A minibinder for a Thermogladius BFN domain

This site on a BFN domain-containing protein from Thermogladius poses a mixed chemical problem. Its exposed strands offer backbone hydrogen bonds, but their side chains put hydrophobic patches right beside charged groups, and a partner has to cover the former without stranding the latter away from water.

The structures were computed, and the effect of each change was inferred from a prediction rather than measured.

Target sequence: MPIPRLACELEDGRVFYLERVPYDIVLFIKKQNGEAIDDDRERFSDLLASMPEVLEALGRHVKRVLIEEFDEARGVYSAYVEFNDGNVTLRRKMVPSHAIFLALLVGKPIYVRRELVDAQESFYHDH

Starting binder sequence: ERRLRASVRERRFGLSSDDYVPVRRIGLDDGKGFRPVPPADDSEEYPYVVLDYEGREFLVPLRADELALSDEEIERIAVARAEALLRELR

Computed backbone of the complex, before any changes:
Amino acid sequence: MPIPRLACELEDGRVFYLERVPYDIVLFIKKQNGEAIDDDRERFSDLLASMPEVLEALGRHVKRVLIEEFDEARGVYSAYVEFNDGNVTLRRKMVPSHAIFLALLVGKPIYVRRELVDAQESFYHDH
Amino acid sequence: ERRLRASVRERRFGLSSDDYVPVRRIGLDDGKGFRPVPPADDSEEYPYVVLDYEGREFLVPLRADELALSDEEIERIAVARAEALLRELR
Repeated sequence: MPIPRLACELEDGRVFYLERVPYDIVLFIKKQNGEAIDDDRERFSDLLASMPEVLEALGRHVKRVLIEEFDEARGVYSAYVEFNDGNVTLRRKMVPSHAIFLALLVGKPIYVRRELVDAQESFYHDH
Repeated sequence: ERRLRASVRERRFGLSSDDYVPVRRIGLDDGKGFRPVPPADDSEEYPYVVLDYEGREFLVPLRADELALSDEEIERIAVARAEALLRELR
């Protein structure tokens, strides 16, 4: 059974992919798309999604998520979550699928650094 | 220790369209479909400094009347503002 990649459709028409996405996050996205999941047990993501006051508090200072770096030695991307009080920004480094999950939960924009998109596109083109 | 890094005094932090592409929709590579993500925020150009404080990275905008301050004064202001954000996050 193939493990689906997370797909980020970009405003410029390209798609940026993330691999090895935690299954909990995959299921969250499937449920958001209306897919029936054959399991009556909730995951932590379901509990959070049902608690609007918690989500409001969680997302109050979240401004956006930036997929920013690729570490060639480890073969992993890194993202940053920006927290902001209307003035100062704090940047916290996160696993991209988790950062994207947060952005989806609290309704914030997501960006990918252009050089990462270019590099990934070039890899697939040379396939 | 507290650390004021080189500042980008004439550029906004990190969101030039030359540097980043907004995500429009999120989905899986399974042919099922995508869901929209909130649209990109408006961009603004402000001078700022980068502060490394207690192992964390802060971007601290400077007002026009702060640009001529000494590095010591700017660092003091930046630390105070970073601490204010940390208090709101607690």

The 90-residue binder began with its first two strands and adjoining loops running along target R5 to E11 and I110 to R114. Its fourth strand paired with target T89 and R91, and its helix lay against the neighbouring surface. Every change below is in the binder and was made on the working design, the best sequence up to that point.

Round 1 tried F13Y+P22H. F13, in a loop, had no stable partner, while P22 in the first strand lay against target E11 and Y111. The ranking hardly moved, and neither change was kept. Y13 hydrogen-bonded to target R64 and E82, and H22 preserved the proline's contacts, so the added bonds brought no evident net benefit.

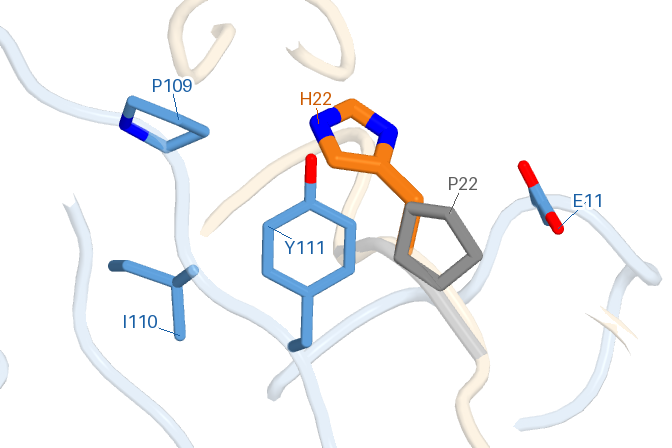
P22H beside target E11 and Y111, with the old side chain gray, the new one orange and target residues blue. Throughout, dashed lines are the polar contacts of just the one model drawn; the discussion ignores those that don't recur across predictions.

In round 2, R35Y+L85Y replaced a loop arginine bonded to target Q32 and a helix leucine resting on target D85, V88, T89 and L90. The variant ranked worse. Y35 reached target F28 and L104 but lost the hydrogen bond, and Y85 exchanged target T89 for F83. The lost bond or a poorly accommodated hydroxyl may have outweighed the new packing.

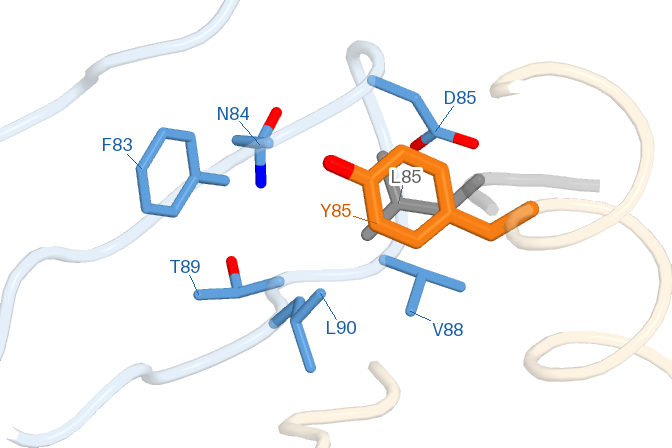
L85Y among target F83, D85, V88 and L90.

Round 3, D29Y+F34L, altered the loop after the second strand. D29 had paired with the backbone of target R5, formed a salt bridge to it and touched Y17; F34 had covered target A7 and E9. Predicted affinity was far lower. No reliable pose emerged, so blaming the loss of the R5 anchor remains a guess.

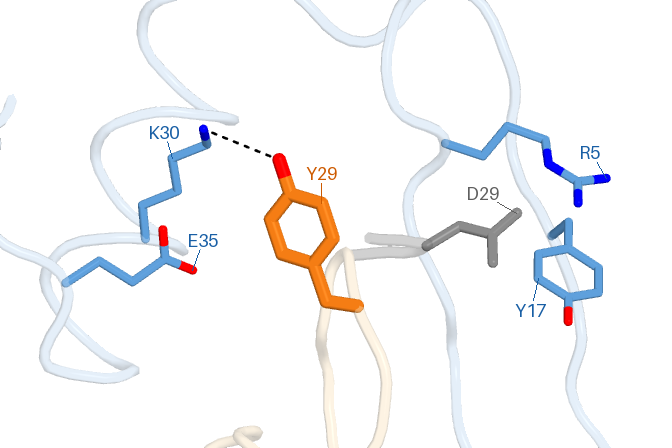
D29Y with target R5, Y17, K30 and E35.

Round 4 combined V23I+R56I+A82R. Loop residue V23 sat against target C8, L10 and I110, fourth-strand R56 lay on target L90, and helix residue A82 grazed target V88. The modelled interface deteriorated. Although I23 also reached target V112, I56 scarcely met L90 and R82 found no lasting partner. Reduced cover over target L90 was one possible cause.

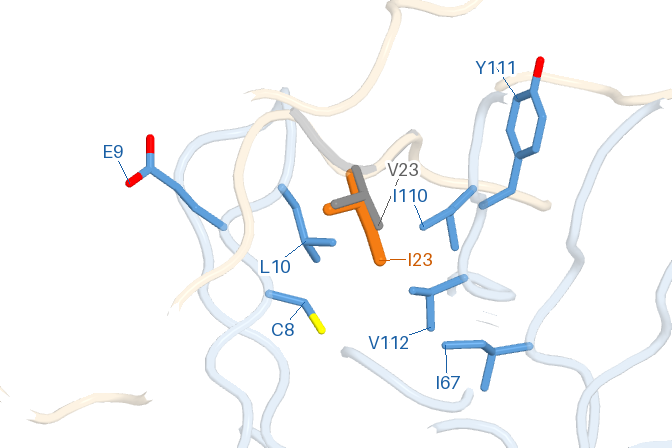
V23I amid target C8, L10, I110 and V112.

E57K+L85R followed in round 5, changing the helix leucine on the target V88 and L90 patch and a fourth-strand glutamate that held target R91 by backbone pairing and a salt bridge. This design was predicted to bind much more weakly. The pose shifted, and K57 lost both links, though R85 bridged to target D85. Repulsion between lysine and R91 plausibly contributed.

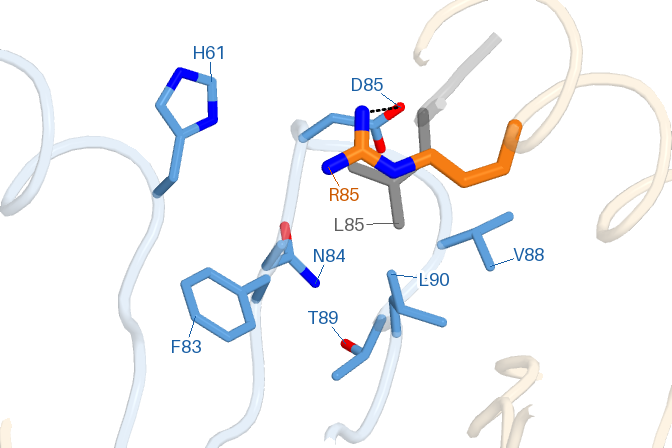
L85R near target D85, V88 and L90.

Round 6 introduced P39K+L59I+L85F. Loop residue P39 brushed target P109, fourth-strand L59 lay across target T89 and R91, and L85 occupied its patch. The result was about level, leaving the starting sequence as the working design. K39 only skimmed target E11, and I59 kept the strand pairing. F85 spread onto target H61, F83 and N84, but binder R81 and L89 lost contacts, suggesting that packing was merely redistributed.

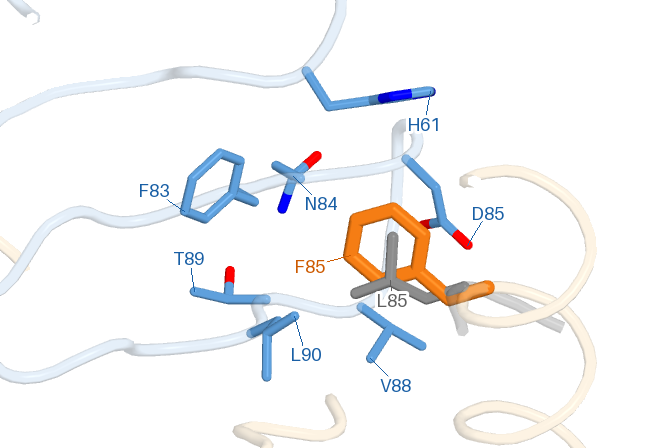
L85F with target H61, F83, N84 and V88.

In round 7 the changes were F13Y+L15P+L59I, involving the unengaged F13, loop residue L15 on target R64, L66 and Y111, and L59 on target T89 and R91. The combination ranked better and became the working design. Y13 packed against target E82 and hydrogen-bonded to it and R91, while P15 and I59 retained their predecessors' contacts. Proline may have stiffened the loop and positioned the tyrosine, but no change was tested alone.

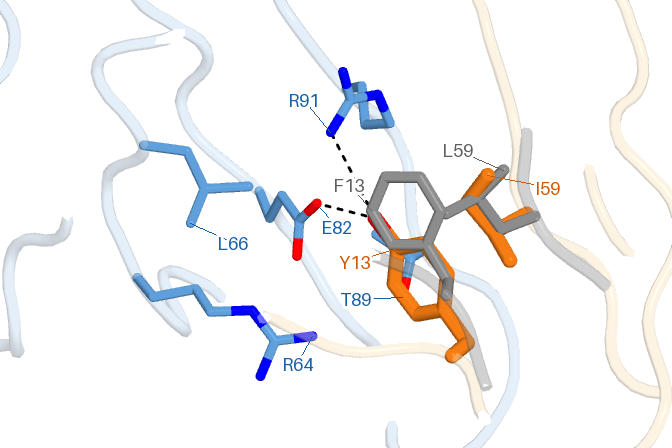
L59I and F13Y around target E82, T89 and R91.

Round 8 tested D18Y+Y20W. Loop residue D18 now made only glancing contact with target R114. Y20, in the first strand, covered target L66, E68 and Y111 to R113, with hydrogen bonds to E68, R113 and R114. The pair was predicted to bind more tightly, and both were carried forward. Y18 made a backbone hydrogen bond to R114, and W20 covered the same residues without the tyrosine's bonds. Perhaps the broader indole ring made up for them, though either change could have been responsible.

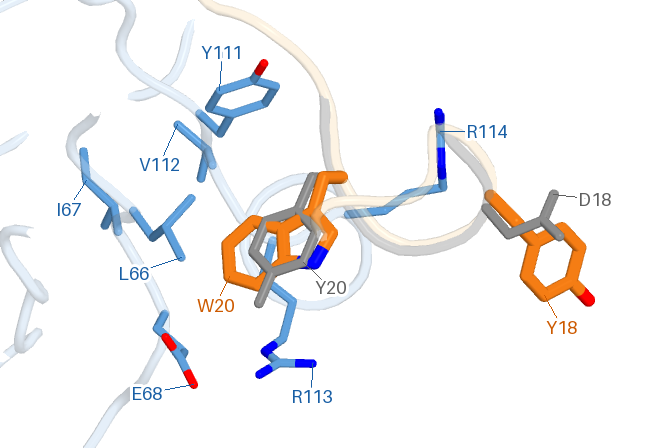
Y20W and D18Y against target L66, E68, Y111, R113 and R114.

Round 9, W20Y+E57Q, exchanged that tryptophan over target L66 and Y111, along with the glutamate bridging to target R91. Predicted affinity was lower. Y20 regained bonds to target E68 and R113 but lost V112, while Q57 held R91 with a neutral hydrogen bond. The smaller ring and the missing charge could each have mattered.

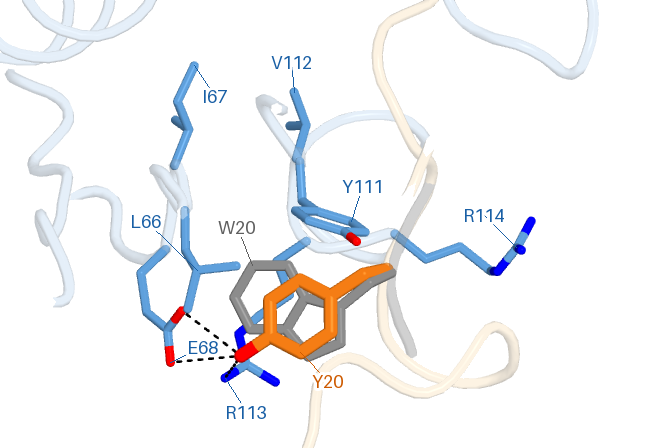
W20Y beside target L66, E68, V112 and R113.

Round 10 brought D19E+R24P+R25K. Loop residue D19 paired with the backbone of target R114, and both second-strand arginines made backbone bonds and salt bridges to target E9. The modelled interface deteriorated sharply. E19 gained a bridge to R114, but the E9 bridges vanished and binder Y13 lost its partners. Proline has no amide hydrogen, so P24 also gave up its backbone bond, probably weakening the strand pairing.

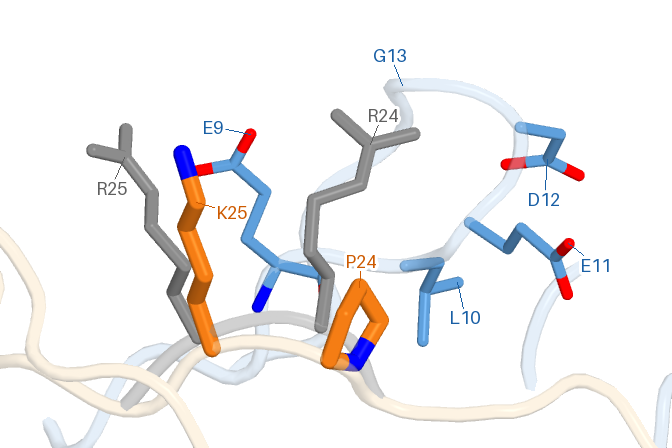
R24P and R25K along target E9, L10 and E11.

P22H+L85F, in round 11, revisited the proline on target E11 and Y111 and the leucine on target V88 and L90. Predicted binding was essentially unchanged, and the working design stood. H22 added a backbone hydrogen bond to E11. F85 again reached further while binder neighbours, here V60 and L89, lost contacts, apparently an even trade.

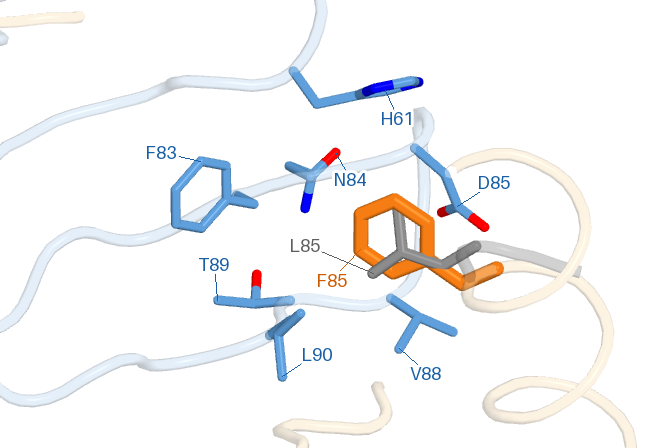
L85F among target H61, F83, V88 and L90.

Round 12 used R24P+L85F, joining the same helix change to replacement of an arginine bonded to target E9. It ranked worse. P24 touched target L10 and E11 but made neither the backbone bond nor the salt bridge to E9. Since F85 packed as it had in the neutral rounds, proline was the likelier cause.

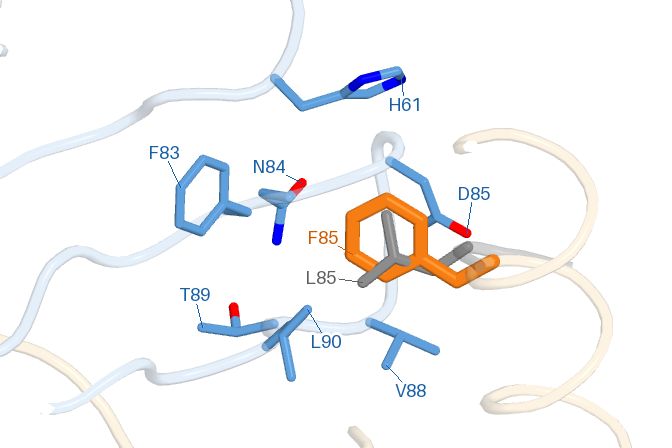
L85F next to target F83, D85 and V88.

In round 13, D19N+F58K+I59L changed the aspartate paired with target R114, the fourth-strand phenylalanine over target V88 and L90, and its neighbour on target T89 and R91. Binding was predicted to be far weaker. N19 and L59 preserved their contacts, but K58 lost V88 and binder Y13 disengaged. Placing a charge on that hydrophobic patch seemed the most likely problem.

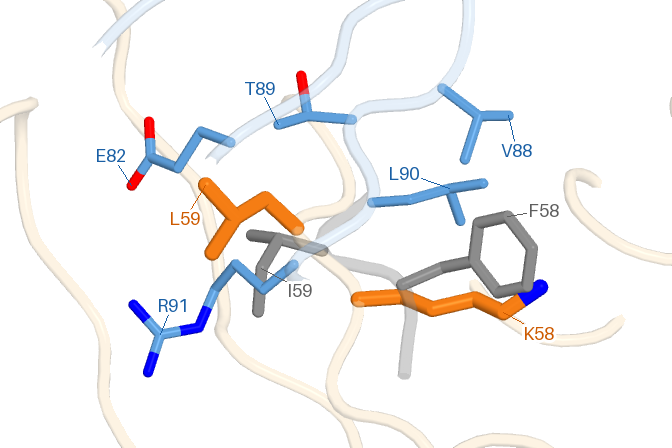
I59L and F58K facing target V88, T89, L90 and R91.

Round 14 made P22F+R25K, at the proline against target E11 and Y111 and an arginine bridging to target E9. The modelled interface deteriorated. Yet F22 added target P109, and K25 kept the bridge. Binder V21, D29 and R35 lost contacts elsewhere, but those at the changed positions did not explain the result.

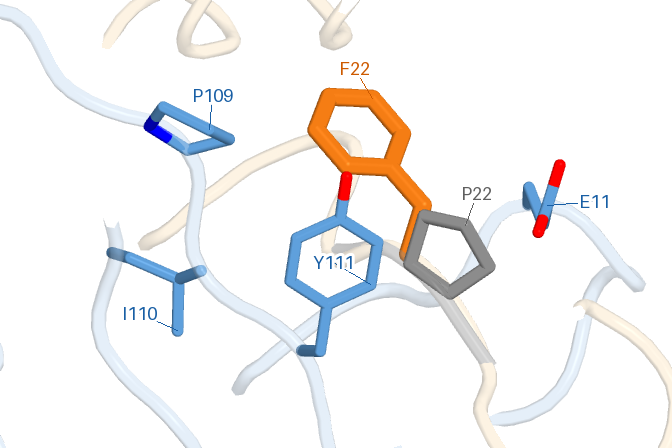
P22F with target E11, P109 and Y111.

Round 15 tried G14L+Y46H+E57L. Loop residues G14 and Y46 lightly touched target R64 and T89, respectively, while E57 held target R91. The design ranked far worse. L14 added little, H46 had no stable partner, and L57 kept only the backbone bond. With binder Y13 also letting go of R91, that arginine was probably left short of polar partners.

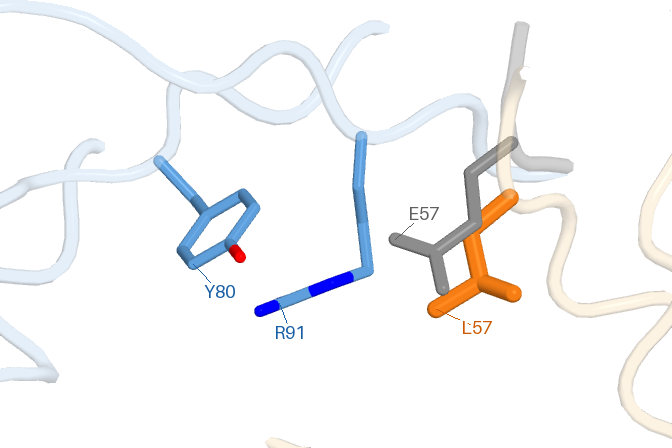
E57L beside target Y80 and R91.

For round 16, P15D+A40K+R81Y replaced the proline on target R64 and Y111, a loop alanine on Y111, and a helix arginine on target V88. Predicted affinity was much lower. K40 and Y81 kept those partners, whereas D15 made no lasting contact and binder Y13 lost its own. That fitted the idea that a nonpolar residue at 15 helps seat the loop.

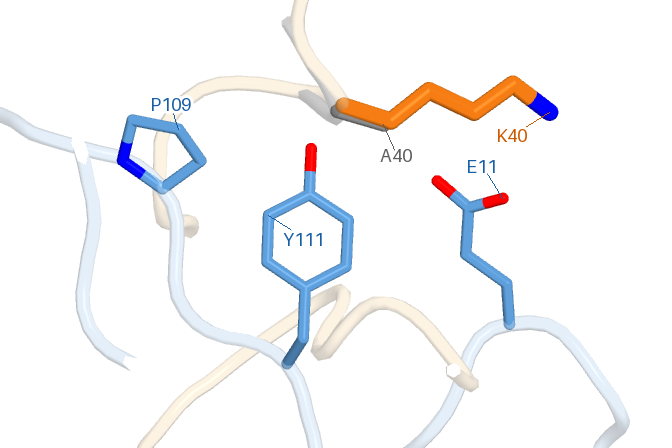
A40K near target E11, P109 and Y111.

Round 17, R24N+E57D, shortened the side chains that bridged to target E9 and R91. The variant was predicted to bind more weakly. Both backbone bonds survived, but neither salt bridge did. Aspartate retained the charge at 57, so its shorter reach presumably cost that bridge.

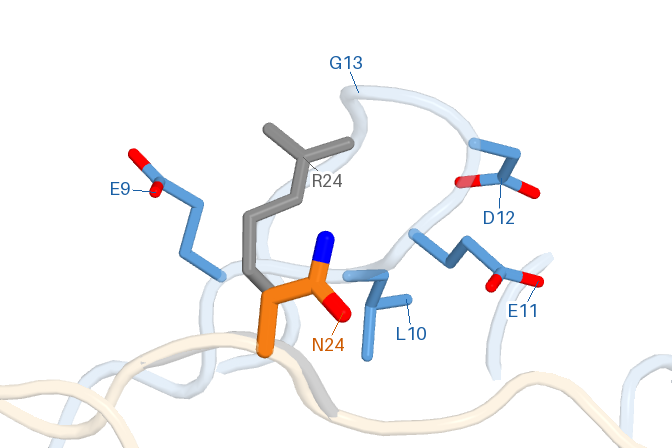
R24N alongside target E9, L10 and E11.

Round 18 combined D30S+V50E+L85F. Loop residue D30 bridged to target K30 while lying near E35, third-strand V50 had no regular target contact, and L85 covered target V88 and L90. This ranked worse. S30 merely grazed target P4, E50 stayed unengaged, and F85 packed as before. The lost bridge, or an effect of E50 on the binder's fold, might account for it.

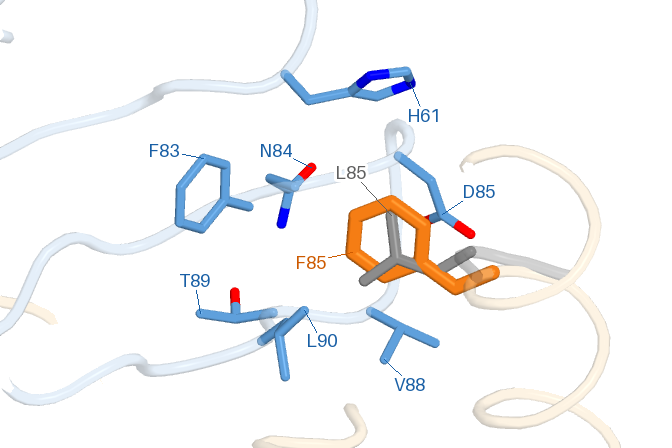
L85F against target H61, F83, D85 and L90.

In round 19, Y13R+Y46N+L85I replaced the tyrosine bonded to target E82 and R91, the one brushing target T89, and the leucine on target V88 and L90. The modelled interface deteriorated greatly. Neither R13 nor N46 held the target, and I85 gained target N84 but lost T89 and L90. Losses at both 13 and 85 probably contributed.

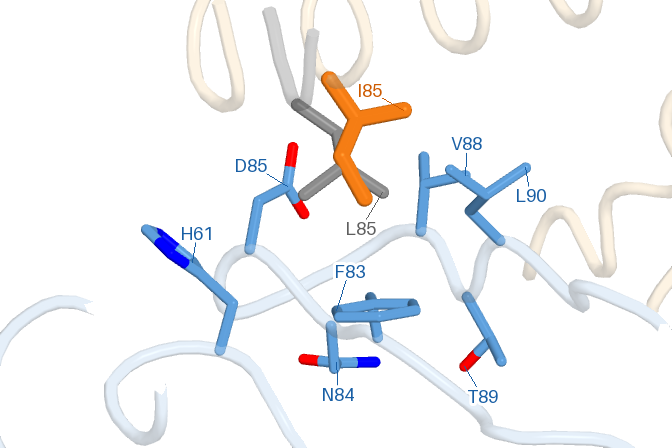
L85I among target N84, D85, V88 and L90.

The best design overall was the one from round 8, carrying F13Y+L15P+D18Y+Y20W+L59I. It ranked better than the start, and its interface was predicted with confidence.

Final binder sequence: ERRLRASVRERRYGPSSYDWVPVRRIGLDDGKGFRPVPPADDSEEYPYVVLDYEGREFIVPLRADELALSDEEIERIAVARAEALLRELR

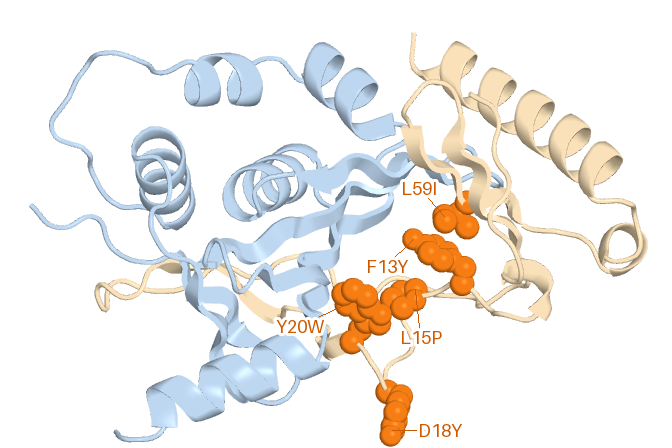
The final complex, with the target pale blue, the binder pale orange and side chains that differ from the start as orange spheres.

For this target, the predictions favored a binder that pairs with the exposed strands, through much of binder 19 to 29 and through 57 and 59, and reinforces that pairing with complementary charges. That meant arginines at 24 and 25 for target E9, aspartates at 29 and 30 for target R5 and K30, and a glutamate at 57 long enough to reach target R91. Hydrophobic binder residues V23, I26 and L28 covered one region, and F58 and L85 the target V88 and L90 patch. The favored combinations added tyrosine at 13 with proline at 15 and isoleucine at 59, then aromatics at 18 and 20.

Because changes came in groups, preferences at single positions remain inferences. Histidine at 22 and phenylalanine at 85 appeared tolerated without benefit. The predictions argued against proline at 24, charged residues at 15, 58 or 85, and giving up the established salt bridges, even where the new side chains added contacts elsewhere.